Design review of a nanobody against a pyruvate dehydrogenase lipoyl-binding domain

The target was the lipoyl-binding domain of the dihydrolipoyllysine-residue acetyltransferase component of the pyruvate dehydrogenase complex from Bos taurus.

Target sequence: HQKVPLPSLSPTMQAGTIARWEKKEGEKINEGELIAEVETDKATVGFESVEECYMAKILVAEGTRDVPVGAIICITV

Starting nanobody (VHH), numbered sequentially along the chain: QVQLQESGGGLVQAGGSLRLSCAASGYTVSGSSMGWYRQAPGKEREFVAAIFRSGHIFYADSVKGRFTISRDNAKNTVYLQMNSLKPEDTAVYYCAAIEFERGSASFYWGQGTQVTVSS

The two are predicted to dock like this:
């Protein structure tokens, strides 16, 4: 399994809010598909999976504010 | 070598339009996530727009509805159409190639093009 940290989506990003999960637990995630949309102070931007996997567990609920870059937000398999 | 070359910047009156281009060489735009960022003097470089390899498009709140990012895969070029320009849009605009990895994103920058919006 893989622990997925919140990536930096901008050179100066330090934290973000999980605005929406694009995948449910148990769902297949193809390479390049959006995993989540992340709200920063200036934008809402998604991030994509780098590999084919399955969503095993969501650790940070939608709407959780000030999630730091690097915090583990979900687990994939 | 990967090279990103921006063009299309200049001086424009408020309310006007500009189209920025970012030509890539040594790098394939169609298989990549690409973005536009900007930096005004004394400020941090900020996100403007991105088009991801999947085709998803995102905009900064401050430009949504006024700016449009697009790409032309045949020309290996990314564009930023900027309409209804405001003085606060004044900045150096940078094209970026964005490589997502587990836990991070890597940014490969162009040299930048100056956009100046006069009131």

All structures and changes in binding described here were computed predictions, and none was measured in an experiment.

The first candidate, R53K, left predicted binding unchanged, so the starting design remained the current lead. Arg53, in the binder's CDR2 loop, formed a salt bridge with target Glu31. The lysine version could not be placed reliably on the target, which left its contacts unknown. Lysine keeps the positive charge on a long, flexible side chain, and that may be why it could stand in for arginine beside an acidic residue.

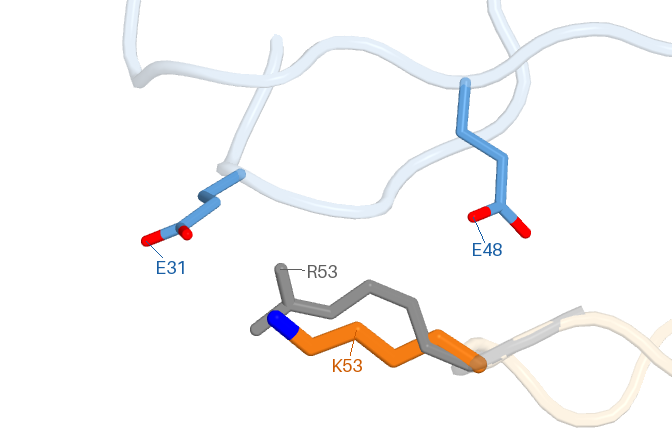
R53K is shown with target Glu31 and Glu48, with the old side chain in gray, the new one in orange and the target's residues in blue. The close-ups each come from a single predicted structure, whose polar contacts are dashed; the text goes by what most predictions agree on, which may be fewer bonds.

R53Y, at the same position, reduced predicted binding and was dropped. A neutral tyrosine cannot reproduce the salt bridge to target Glu31, although the modelled complex was too uncertain to show what the ring did instead. Taken with the lysine result, this suggested that position 53 benefited from a positive charge, a flexible side chain or both.

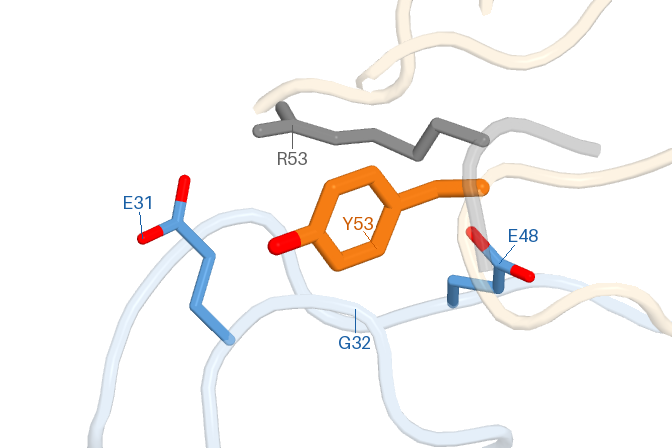
R53Y is shown with target Glu31, Gly32 and Glu48.

With H56Q, predicted binding was probably reduced, and the change was not kept. His56 in CDR2 rested against target Leu34. Glutamine is polar and more flexible than the histidine ring, so it may have covered the leucine less well, but there was no dependable structure against which to check that idea.

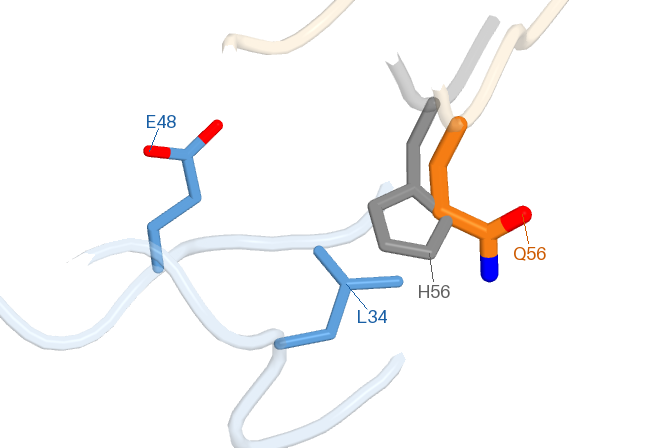
H56Q is shown with target Leu34 and Glu48.

The combination Y59Q+G103F+S104H reduced predicted binding and was set aside. All three original residues lay at the fringe of the interface: Tyr59 in CDR2 grazed target Ala43, while in CDR3 Gly103 skimmed target Pro5 and Pro7, and Ser104 just reached Pro7. The new side chains could not be located with confidence. Adjacent rings might have crowded CDR3 or restricted its backbone, but the loss could not be assigned to any one change.

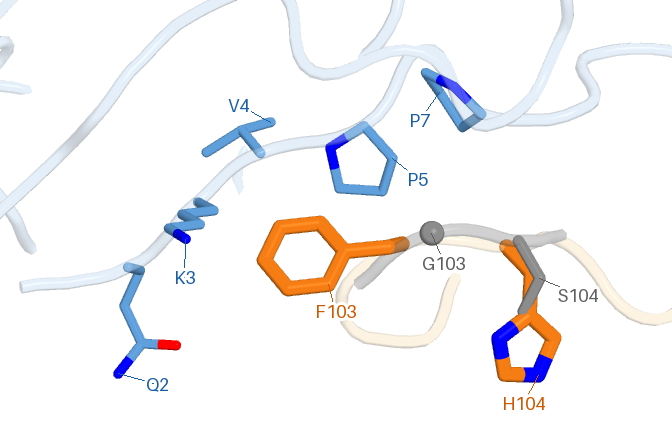
G103F+S104H is shown with target Gln2, Lys3, Val4, Pro5 and Pro7.

F52V reduced predicted binding, leaving the starting design as the current lead. Phe52 in CDR2 lay across target Leu34, Gly46 and Glu48. The valine candidate gave no trustworthy arrangement of the two proteins. Valine is short and branches close to the backbone, so one possible reading was that it lacked the reach or shape to cover this patch.

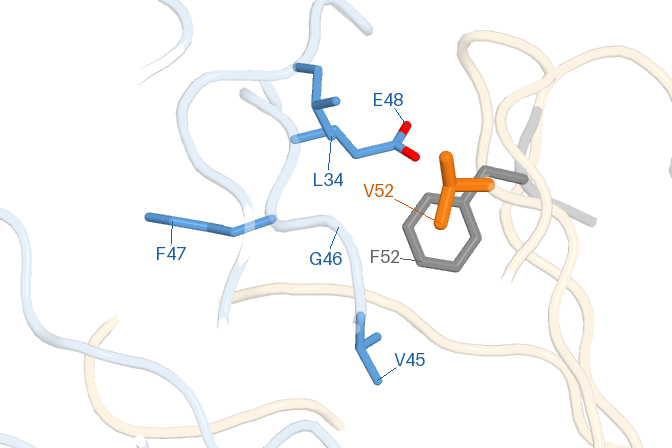
F52V is shown with target Leu34 and the stretch from Val45 to Glu48.

After R102Y, predicted binding was about the same, and the arginine was retained. Arg102 in CDR3 leaned on target Gln2 and made a salt bridge with target Glu51. Where the tyrosine sat was unresolved. Giving up the charge had no evident cost here, unlike at position 53, which hinted that the modelled salt bridges were not equally important.

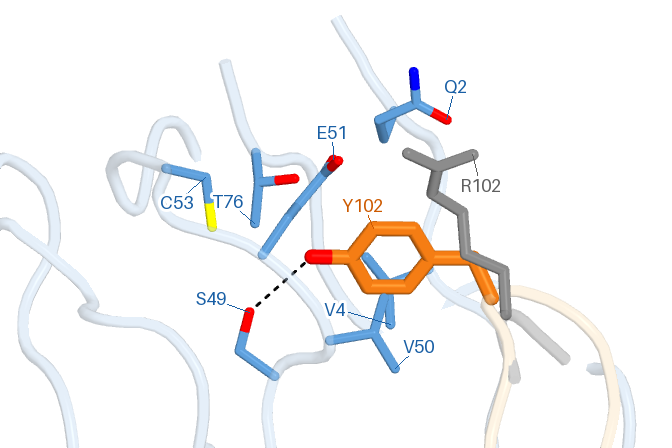
R102Y is shown with nearby target residues, including Gln2, Val50 and Glu51.

S54R improved predicted binding, and this candidate became the current lead. Ser54 in CDR2 had formed a hydrogen bond with target Glu48. The arginine instead donated a hydrogen bond to the backbone of target Glu31 and lay along Gly32 and Glu33. A long, positively charged donor plausibly suited this acidic loop, even without a salt bridge of its own.

Contacts also shifted elsewhere. Target Glu48 lost its contact with binder Phe52 but gained a hydrogen bond from binder Ser33 and a contact with binder Phe100, while framework Tyr37 settled against target Ser10. Some of the benefit may therefore have come from a wider adjustment of the interface.

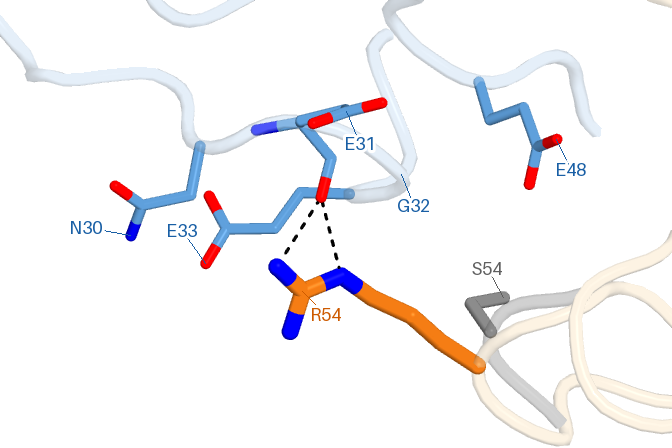
S54R is shown with target Asn30, Glu31, Gly32, Glu33 and Glu48.

R54K made no appreciable difference to predicted binding, so Arg54 stayed. Lysine preserved the hydrogen bond to the backbone of target Glu31 and the contact with Gly32, but not the one with Glu33. The contact between binder Tyr37 and target Ser10 also disappeared, as did a salt bridge between binder Arg53 and target Glu48. Since these losses were tolerated, the useful features at position 54 seemed to be those that lysine and arginine shared: length, positive charge and a bond to the target backbone.

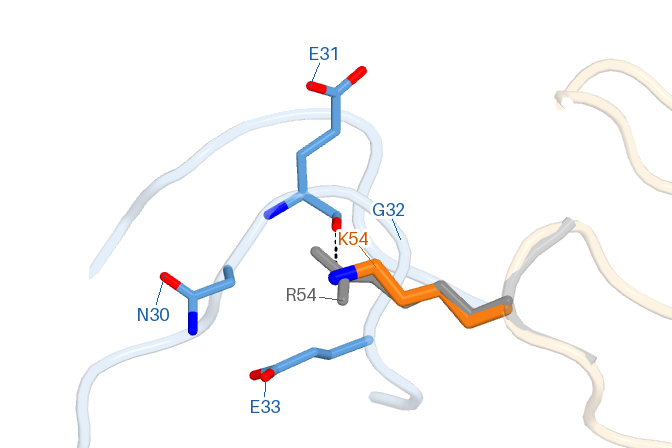
R54K is shown with the target loop from Asn30 to Glu33.

With S104G, predicted binding improved, and the change was carried forward. Ser104 had only brushed target Pro7, and the glycine was similarly marginal beside Pro5 and Pro7, so the contacts did not explain the gain. Glycine allows backbone shapes that other residues disfavor and may have let CDR3 settle more comfortably. That would be compatible with the earlier loss when histidine occupied this position, though other changes accompanied it.

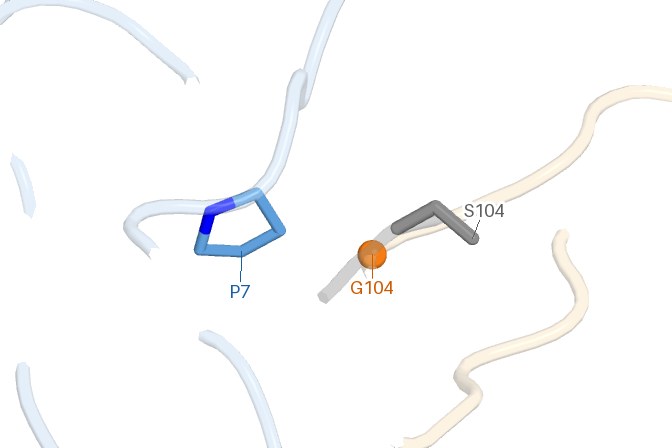
S104G is shown with target Pro7.

F52L slightly improved predicted binding and was added to the current lead. Phe52 by then sat against target Leu34 and Gly46, whereas the leucine made only glancing contact with Leu34, Gly46 and Glu48. Closer packing was thus not the explanation. Leucine may have offered more reach than valine with less bulk than phenylalanine, although valine had been tried on the starting design and the comparison was indirect.

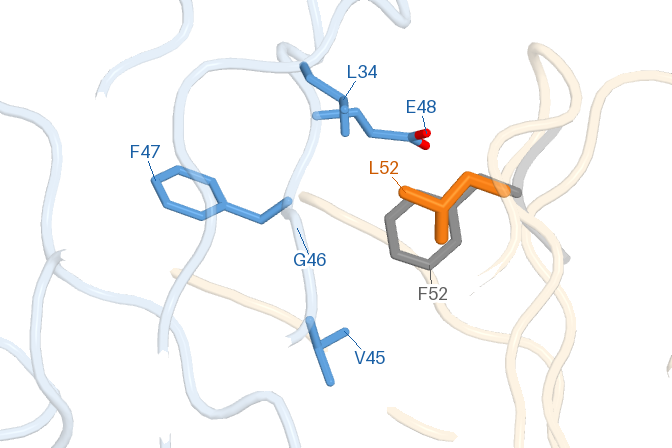
F52L is shown with target Leu34, Val45, Gly46, Phe47 and Glu48.

The candidate H56N+E101L+A105V gave a slight improvement in predicted binding, and all three changes were kept. Asn56 lay against target Leu34 as the histidine had, and Leu101 in CDR3 stayed at the margin of target Val50 like the glutamate before it. Ala105, also in CDR3, had skimmed target Pro7 and Ser8, while the larger valine made firmer contact with Pro7. Nonpolar contact with the proline ring could have helped, as could removing a negative charge near an acidic target, but no candidate isolated these effects.

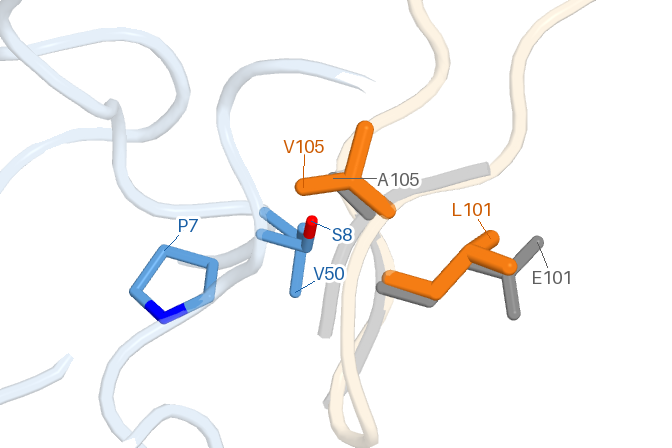
E101L+A105V is shown with target Pro7, Ser8 and Val50.

F100I greatly reduced predicted binding and was rejected. Phe100 in CDR3 had nestled against target Leu9, Phe47 and Glu48, spanning a loop and a strand. With isoleucine, the binder's placement became too uncertain to assign contacts. Both residues are hydrophobic, so the size of the loss suggested that this site needed the breadth and flat face of an aromatic ring.

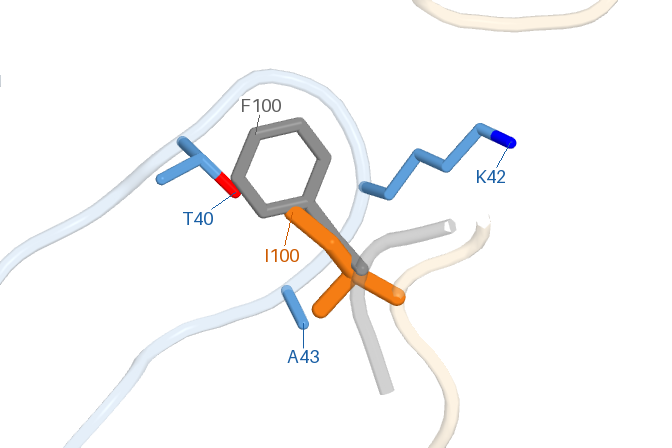
F100I is shown with target Thr40, Lys42 and Ala43, with the old binder superimposed on the new pose.

N56F left predicted binding essentially unchanged, and Asn56 remained. Both side chains rested on target Leu34, while binder Arg53 lost a contact with target Gly32 in the new model. A larger hydrophobic surface beside the leucine brought no net benefit. Position 56 appeared to accept quite different side chains, although the probable loss with glutamine cautioned against treating it as entirely free.

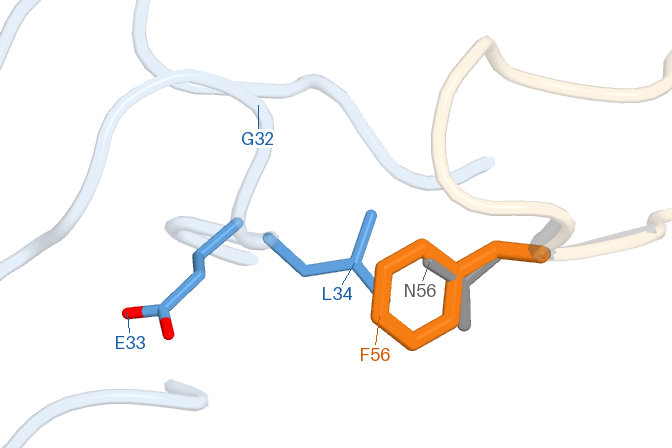
N56F is shown with target Gly32, Glu33 and Leu34.

With L101R, predicted binding held steady, and the current lead kept its leucine. Either residue made only faint contact with target Val50, and the loss of a contact between binder Phe107 and target Ser10 carried no evident penalty. Such tolerance of both a nonpolar and a charged side chain fitted a position at the rim of the interface.

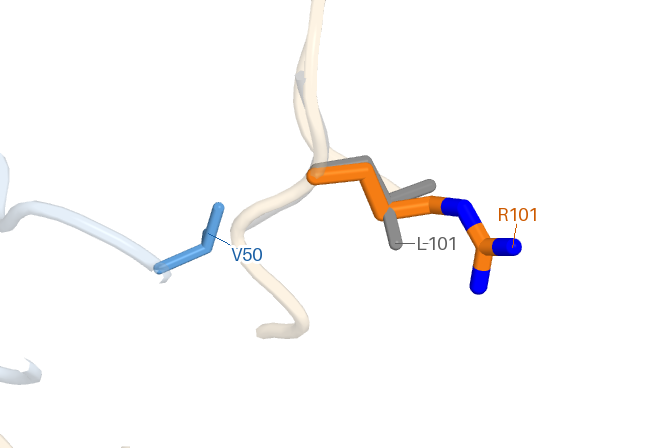
L101R is shown with target Val50.

The best design overall carried F52L+S54R+H56N+E101L+S104G+A105V. Its predicted binding was greatly improved over the start, and its interface was modelled with confidence.

Final sequence: QVQLQESGGGLVQAGGSLRLSCAASGYTVSGSSMGWYRQAPGKEREFVAAILRRGNIFYADSVKGRFTISRDNAKNTVYLQMNSLKPEDTAVYYCAAIEFLRGGVSFYWGQGTQVTVSS

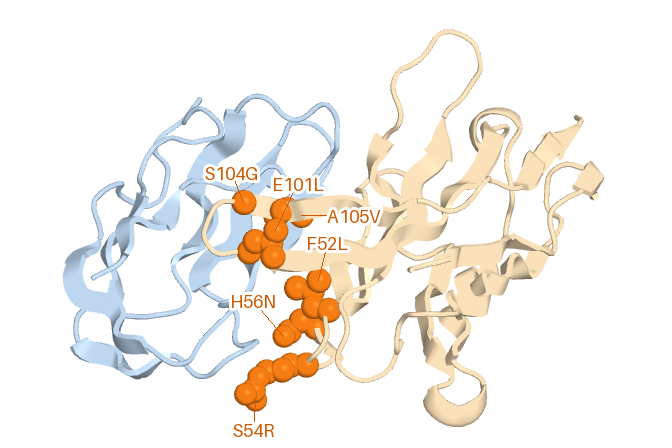
The whole final complex is shown with the target in pale blue, the binder in pale orange and the side chains that differ from the start as orange spheres.

Taken together, the predictions favored a binder with an aromatic residue at position 100, set against target Leu9, Phe47 and Glu48, and long, positively charged side chains at 53 and 54 facing the acidic loop around target Glu31. In the final model, Arg53 formed salt bridges with target Glu31 and Glu48 and a hydrogen bond to the backbone of Ser49, while Arg54 bonded to the backbone of Glu31. The predictions also preferred glycine at 104 and, slightly, leucine at 52. Valine at 105 was supported only as part of a combination, and positions 56, 101 and 102 allowed some variety.

The rest of the modelled interface was never varied, so its preferences remained untested. Binder Phe47 and Phe58 covered a target surface that included Leu34, Ala43 and Val45, and binder Tyr37, Glu44, Phe107 and Trp109 lined the target loop from Leu9 to Thr12. Binder Glu46 and Asp61 engaged target Lys42, and binder Ser33 bonded to target Glu48. Among the changes tried, the predictions argued most strongly against isoleucine at 100, and also against tyrosine at 53, valine at 52, the combination Y59Q+G103F+S104H and, less certainly, glutamine at 56.